A nanobody against an actinomycete phosphopantetheine-binding protein

The target is a phosphopantetheine-binding protein from Actinomycetes, possibly a single domain of a longer chain.

Target sequence: MALEQDDQLRALWREVLGPDADPAAGFINSGGDSFKAVLLATRVFETTGRDLDYLDVLEADGLDALRALVARTAPRG

Starting binder, a nanobody of 125 residues: QVQLVESGGGSVQAGGSLRLSCAASGTTSSIRVFGWFRQAPGKEREGVAALIVRYGKTYYADSVKGRFTVSLDNAKNTVYLQMNSLKPEDTALYYCAAFALEPLSDGGLELYTYWGQGTQVTVSA

In silico complex, binder last:
Amino acid sequence: MALEQDDQLRALWREVLGPDADPAAGFINSGGDSFKAVLLATRVFETTGRDLDYLDVLEADGLDALRALVARTAPRG
Amino acid sequence: QVQLVESGGGSVQAGGSLRLSCAASGTTSSIRVFGWFRQAPGKEREGVAALIVRYGKTYYADSVKGRFTVSLDNAKNTVYLQMNSLKPEDTALYYCAAFALEPLSDGGLELYTYWGQGTQVTVSA
């Protein structure tokens, strides 16, 4: 369900960037770096089957941008 | 807690090679990503190479791709950075990082980042 997946993505965002990360702030502005982006992309793949490009994760302007990335990325079968 | 101990830095001529090592100890089963970072004088710290422990997948900065190789000896909990075809612009303090996901009491995970002390690499023209 879109709502259940949305809760999972918020949890992963906070897992990687910290419990106080502002979902409206960008990944880099929240203390993200390229290797945290690799980790987040890996965790998204493990939970949703969506194989995100870590560079797109690095450049995400917030949690909503991550949601959009996931929504437009087909599950890898 | 994870401790990281780097070694293998030094001085070489341009075109030379060095191999850095990073030995991890402590609660190493929680480590999900090993990373190598570097910082040159007057520049911001940058990621150089990463390895995902579970899958063995590697990532490289464009500036080092094809010249540097990251690898893991899982039995020794030691990650390596093989640096070939070194250039003066590779001169920097190199440090190893470990990105660990550690369990919380509620069943969630929390990211901890551990850093080594750094090892100097100097490449002469």

The site is mostly helical. The target's F35, V38, L39 and T42 form a largely nonpolar patch, bordered by its charged E15, K36, R43 and E46. Numbering runs sequentially along each chain and follows no antibody scheme.

All structures and binding effects described here are computed, not measured. Each variant is made from the best design so far, called the baseline, and compared with it.

1. L111->M changes a CDR3 leucine that rests against the target's V16, K36 and L39 and shares a backbone hydrogen bond with its E15. Introducing this edit lowers the predicted affinity, so the starting design remains the baseline. The variant has no reliable bound structure, but flexible methionine may fill this space less snugly than leucine.

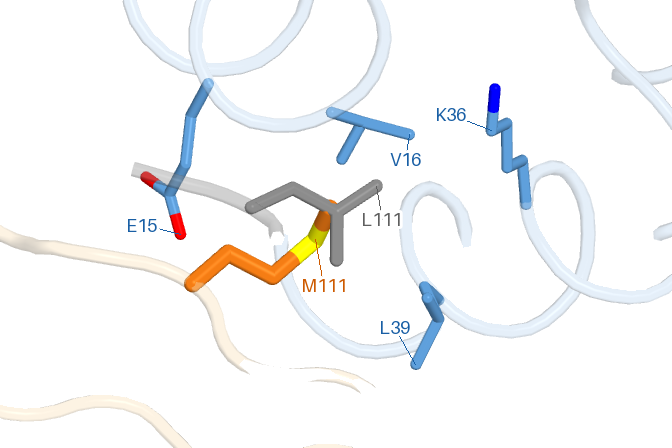
L111->M near target E15, V16, K36 and L39, with the old side chain in gray, the new one in orange and target residues in blue. The close-ups each come from a single predicted structure, whose polar contacts are dashed; the text counts only contacts that most of the models share.

2. Y55->R replaces a CDR2 tyrosine that lies against target T42 and hydrogen-bonds to target E46. The mutant is expected to bind less avidly than the baseline. Its placement is uncertain. Arginine could in principle pair with that glutamate, but perhaps cannot make up for the ring's packing.

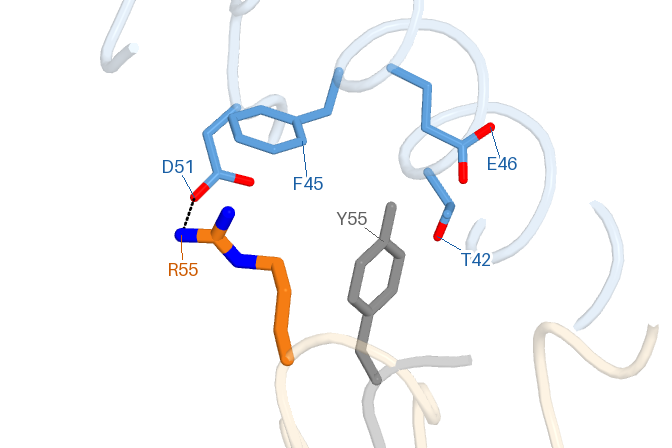
Y55->R with target T42, F45, E46 and D51.

3. L101->N alters a CDR3 leucine touching the target's E15, L39 and R43. The computed verdict is that binding worsens. No dependable new contacts emerge. Asparagine is close to leucine in size but polar, so it probably suits target L39 and the carbon stems of the charged residues less well.

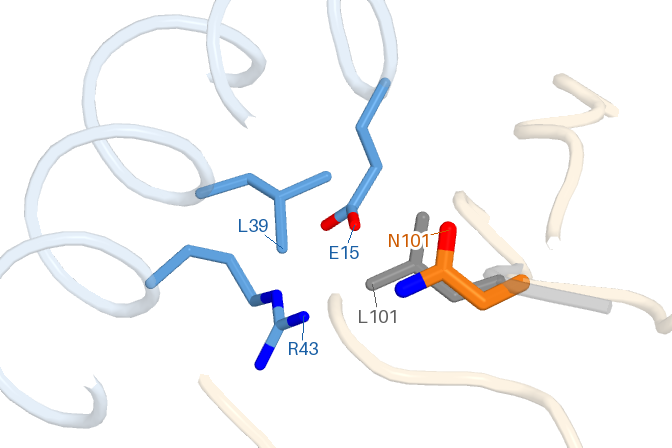
L101->N laid onto the earlier design's pose, beside target E15, L39 and R43.

4. F99->M + L101->H changes the CDR3 phenylalanine that meets target F35, along with the leucine touching target E15, L39 and R43. The model suggests that the pair leaves affinity lower than before. It cannot place this variant with confidence. Lost ring packing or added polarity could be responsible, and the two cannot be separated here.

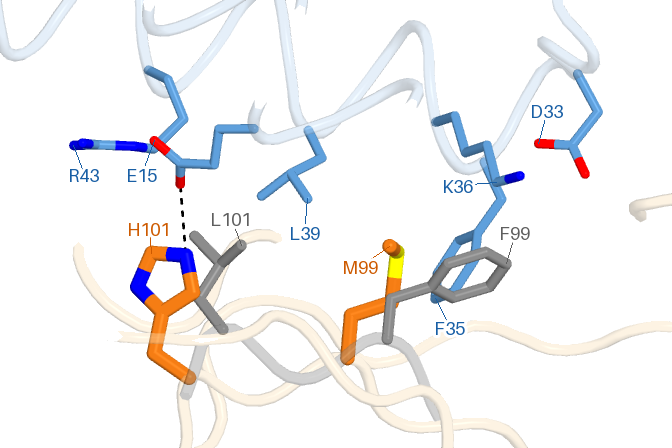
F99->M + L101->H among target E15, F35, L39 and R43.

5. Y59->E puts an acid in place of a CDR2 tyrosine that contacts the target's V38 and Y54. Introducing it reduces the modelled affinity. The bound geometry is unresolved, though a charged group is plausibly a poor substitute for a ring beside these largely nonpolar partners.

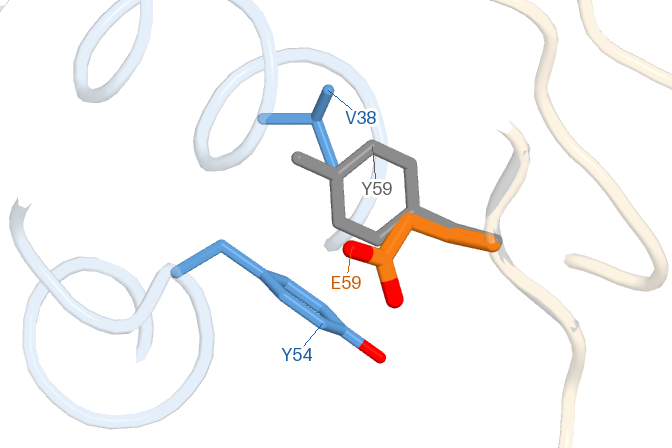
Y59->E overlaid on the earlier design's pose, with target V38 and Y54.

6. R32->E + D106->G reverses a charge in CDR1 and removes one in CDR3. Binder R32 touches target L39 and forms a salt bridge with target E46, while lying near the like-charged target R43. Binder D106 has no steady contact. This mutant is predicted to bind less avidly than the baseline. Without a trustworthy pose, repulsion from target E46 and a loop loosened by glycine both remain possible causes.

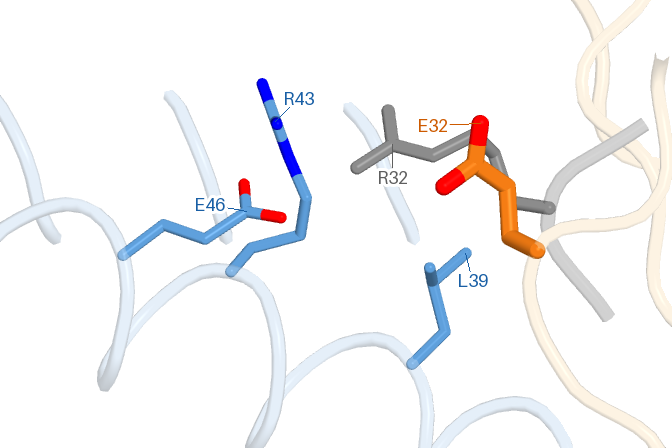
R32->E with target L39, R43 and E46.

7. L101->G removes the binder side chain that reaches target E15, L39 and R43. The predicted verdict is worse binding. The complex is too uncertain to read, but glycine presumably gives up the leucine's packing and makes CDR3 more flexible.

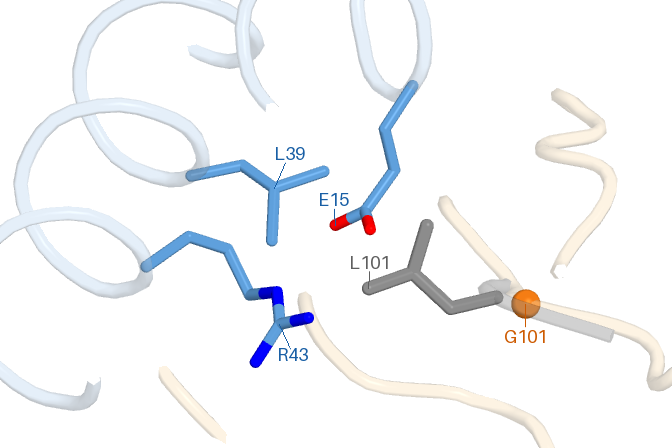
L101->G laid onto the earlier design's pose, near target E15, L39 and R43.

8. F99->R exchanges the binder's ring against target F35 for a long, positive side chain. The model suggests that affinity ends up lower than before. It finds no convincing arrangement. Arginine may pack poorly on the target's ring and be repelled by target K36 nearby.

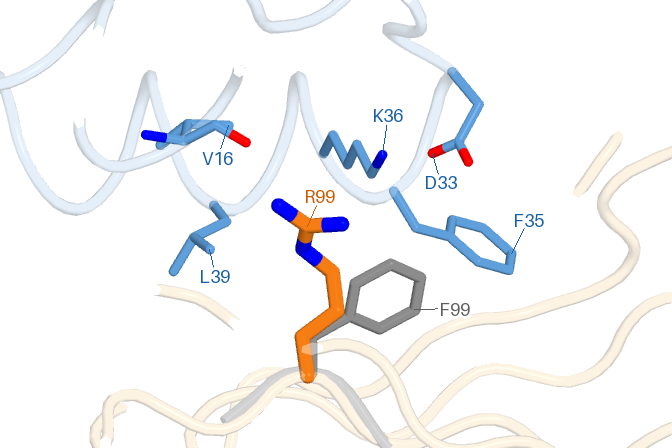
F99->R overlaid on the earlier design's pose, with target D33, F35 and K36.

9. L111->I swaps the binder leucine against target V16, K36 and L39 for its isomer. Introducing it lowers the computed affinity. New contacts cannot be assigned reliably. Taken with the methionine result, this suggests that the position depends on leucine's shape as well as its hydrophobicity.

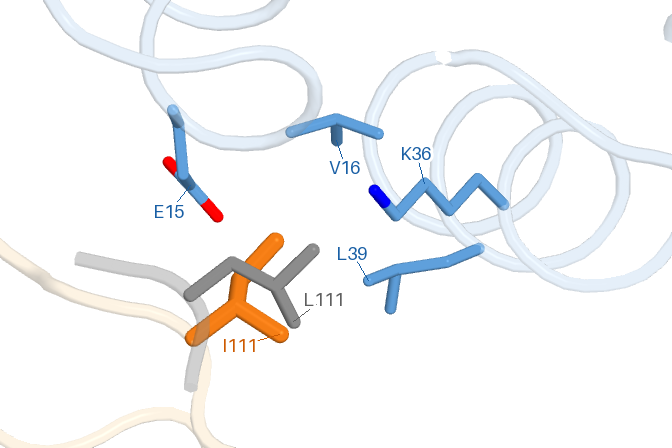
L111->I with target E15, V16, K36 and L39.

10. L109->I makes the same swap at a CDR3 leucine that leans on target E15. The mutant is expected to hold the target less tightly than the baseline does. Its docking is uncertain, so contacts offer no explanation. Branching next to the backbone might disturb the loop.

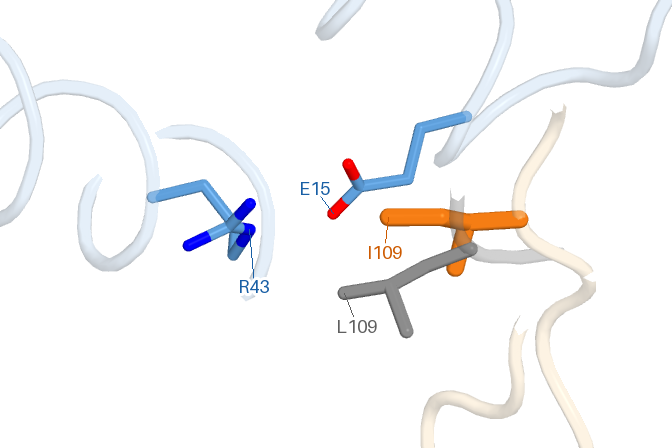
L109->I beside target E15 and R43.

11. A50->N enlarges a CDR2 alanine that touches target F35. The computed verdict is weaker binding, and the starting design is still the baseline. No secure pose results. An amide pressed against that ring would probably shed water without gaining hydrogen bonds in return.

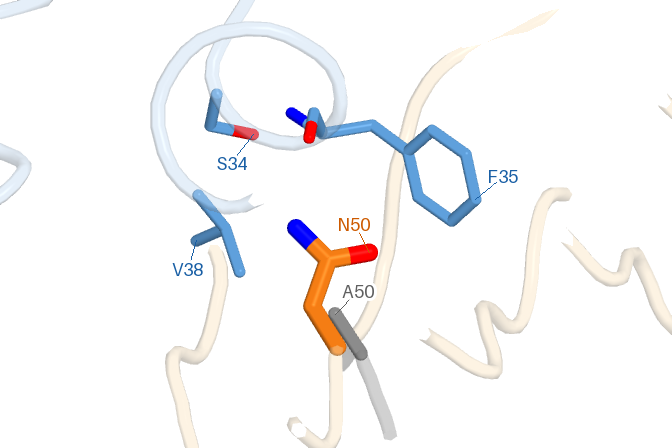
A50->N with target S34, F35 and V38.

12. F99->Y adds a hydroxyl to the binder's ring against target F35. The model suggests that this leaves affinity far higher than before, and the variant becomes the baseline. The tyrosine keeps that contact, also touches target K36, and hydrogen-bonds to target D33. The likely advantage is that, unlike methionine or arginine, it preserves aromatic packing while reaching a polar neighbor.

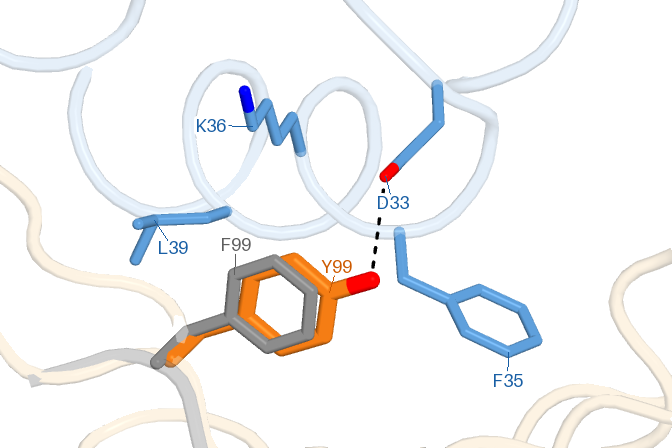
F99->Y among target D33, F35, K36 and L39.

13. E110->Q + T113->I changes two peripheral CDR3 residues: E110 grazes target E15 and P19, and T113 grazes target K36. Introducing the pair raises the predicted affinity, and both edits are carried forward. Binder Q110 hydrogen-bonds to the backbone of target E15, while binder I113 still only brushes the lysine. Replacing an acid with a hydrogen-bond donor beside a glutamate could explain the gain, but neither edit is tested alone.

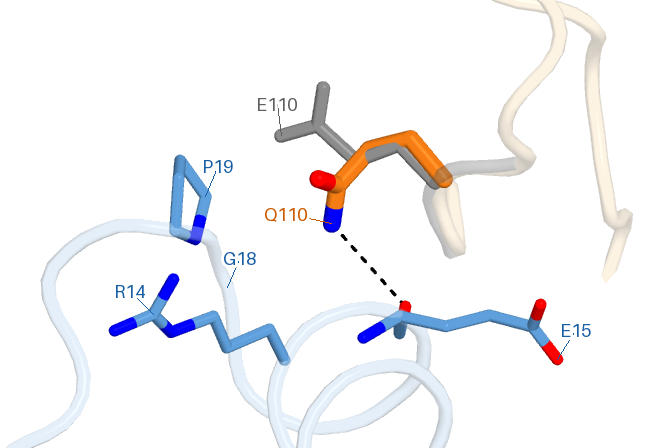
E110->Q with target R14, E15, G18 and P19.

14. V33->F enlarges a CDR1 valine that sits against target L39. The mutant is predicted to bind less avidly than the baseline and is dropped. The new ring reaches target F35 and V38, but binder R32 loses target L39 and binder Y99 loses target K36. A rigid, bulky ring may fit awkwardly here.

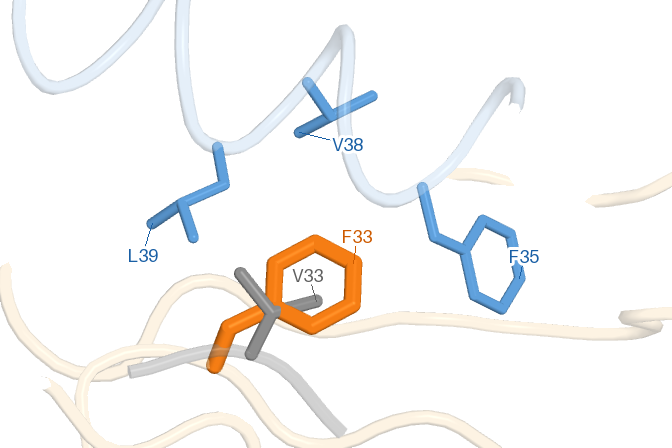
V33->F with target F35, V38 and L39.

15. V33->M replaces the same binder valine against target L39 with a long, unbranched chain. The computed verdict is improved binding, and the edit joins the baseline. Methionine also reaches target F35 and V38, with the same losses as phenylalanine, and binder L101 additionally parts from target L39. The contacts therefore do not explain the opposite outcomes. Methionine may simply bend to fit where a ring cannot.

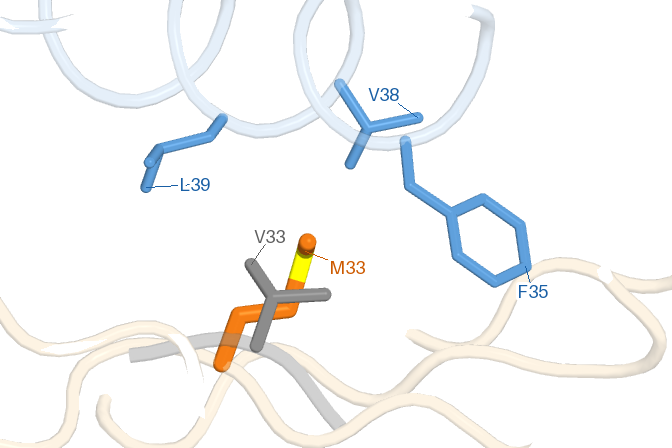
V33->M with target F35, V38 and L39.

16. R32->D + L111->I changes the binder arginine, now merely close to the like-charged target R43, and the leucine against target V16, K36 and L39. Introducing both lowers the predicted affinity sharply, so neither is kept. Binder D32 only skims target L39. Binder I111 retains target L39 and the backbone bond to E15, but loses V16 and K36. Elsewhere, binder Q110 gains target G18 and P19, while binder Y99 and L101 lose target F35 and R43, respectively. Disrupted central packing is a likely cause. The isoleucine fares worse alone in variant 9, but the aspartate's share is unknown.

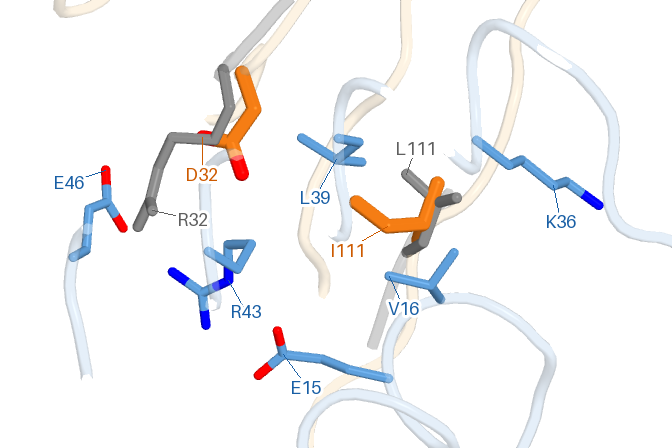
R32->D + L111->I among target E15, V16, K36, L39, R43 and E46.

17. Y99->K replaces the binder tyrosine, whose steady partner at this stage is target F35. The model suggests that affinity falls far below the baseline's, and the tyrosine stays. No credible complex emerges. As with arginine, losing the ring and bringing positive charge near target K36 probably both hurt.

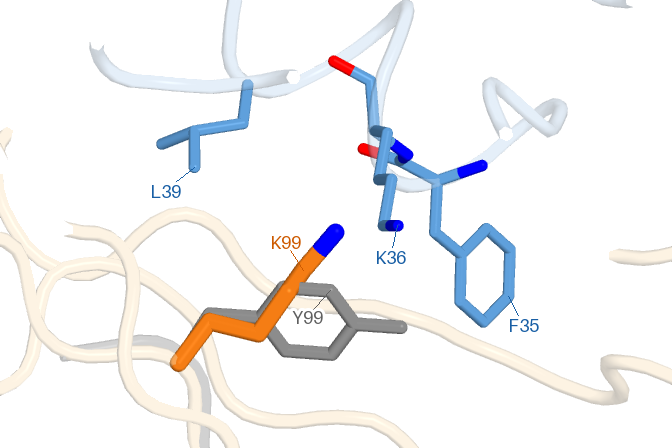
Y99->K laid onto the earlier design's pose, beside target F35, K36 and L39.

18. A50->L puts a larger nonpolar group at the binder alanine touching target F35. Introducing it keeps the predicted affinity about the same, so the baseline retains alanine. The leucine contacts target F35 and V38, while binder M33 trades target F35 for L39 and binder I52 loses target T42. The extra bulk seems to redistribute packing without a net gain.

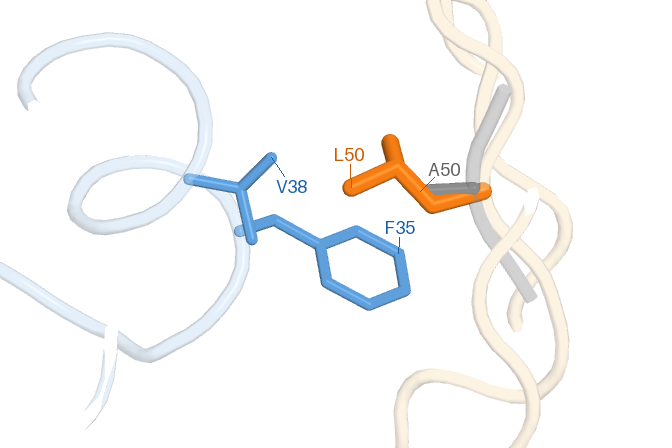
A50->L beside target F35 and V38.

19. L109->F places a ring where the binder leucine leans on target E15. The mutant is expected to bind about as well as the baseline and is not carried forward. Phenylalanine meets the same glutamate and gains no other partner. Like leucine, and unlike isoleucine, it is unbranched next to the backbone, which may be why it is tolerated.

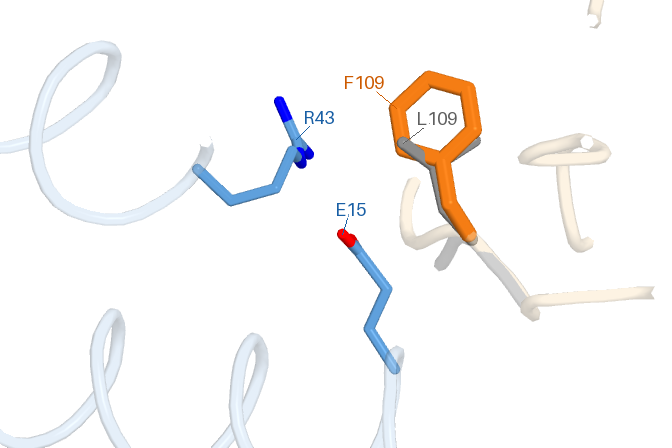
L109->F beside target E15 and R43.

The best design overall is variant 15, which carries V33->M + F99->Y + E110->Q + T113->I. It is predicted to bind far better than the starting nanobody, and its interface is modelled with confidence.

Final sequence: QVQLVESGGGSVQAGGSLRLSCAASGTTSSIRMFGWFRQAPGKEREGVAALIVRYGKTYYADSVKGRFTVSLDNAKNTVYLQMNSLKPEDTALYYCAAYALEPLSDGGLQLYIYWGQGTQVTVSA

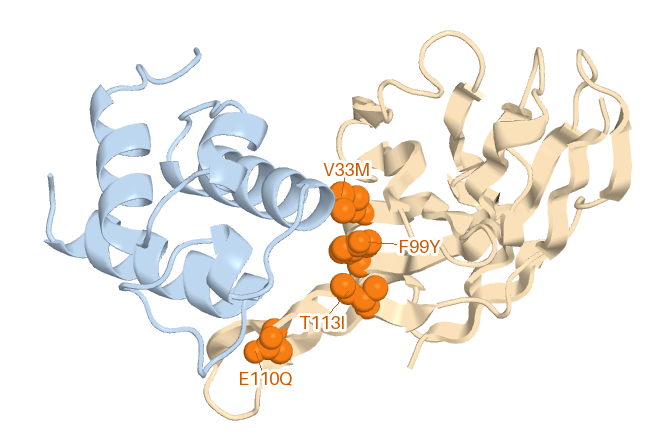
The whole final complex, with the target in pale blue, the binder in pale orange and side chains that differ from the start as orange spheres.

The predictions favor a binder that surrounds target F35 and V38 with nonpolar side chains. Binder M33, F37, A50 and Y99 meet the former, and binder M33, I52 and Y59 cover the latter. Position 99 does best with tyrosine, although its hydrogen bond to target D33 is not a steady feature of the final complex. Position 33 favors flexible methionine over valine or phenylalanine, and position 50 accepts alanine or leucine but fares worse with asparagine.

Around this center, the predictions favor leucine at binder positions 101 and 111, and leucine or phenylalanine at 109. They also favor keeping binder Y55 and Y59, and taking Q110 and I113 as a pair. Binder R54 forms a salt bridge with target E46 in both the starting and final designs, though no edit tests it. The changes to avoid are charges in place of the binder's rings at 55, 59 and 99, a polar residue or glycine at 101, isoleucine at 109 or 111, and methionine at 111.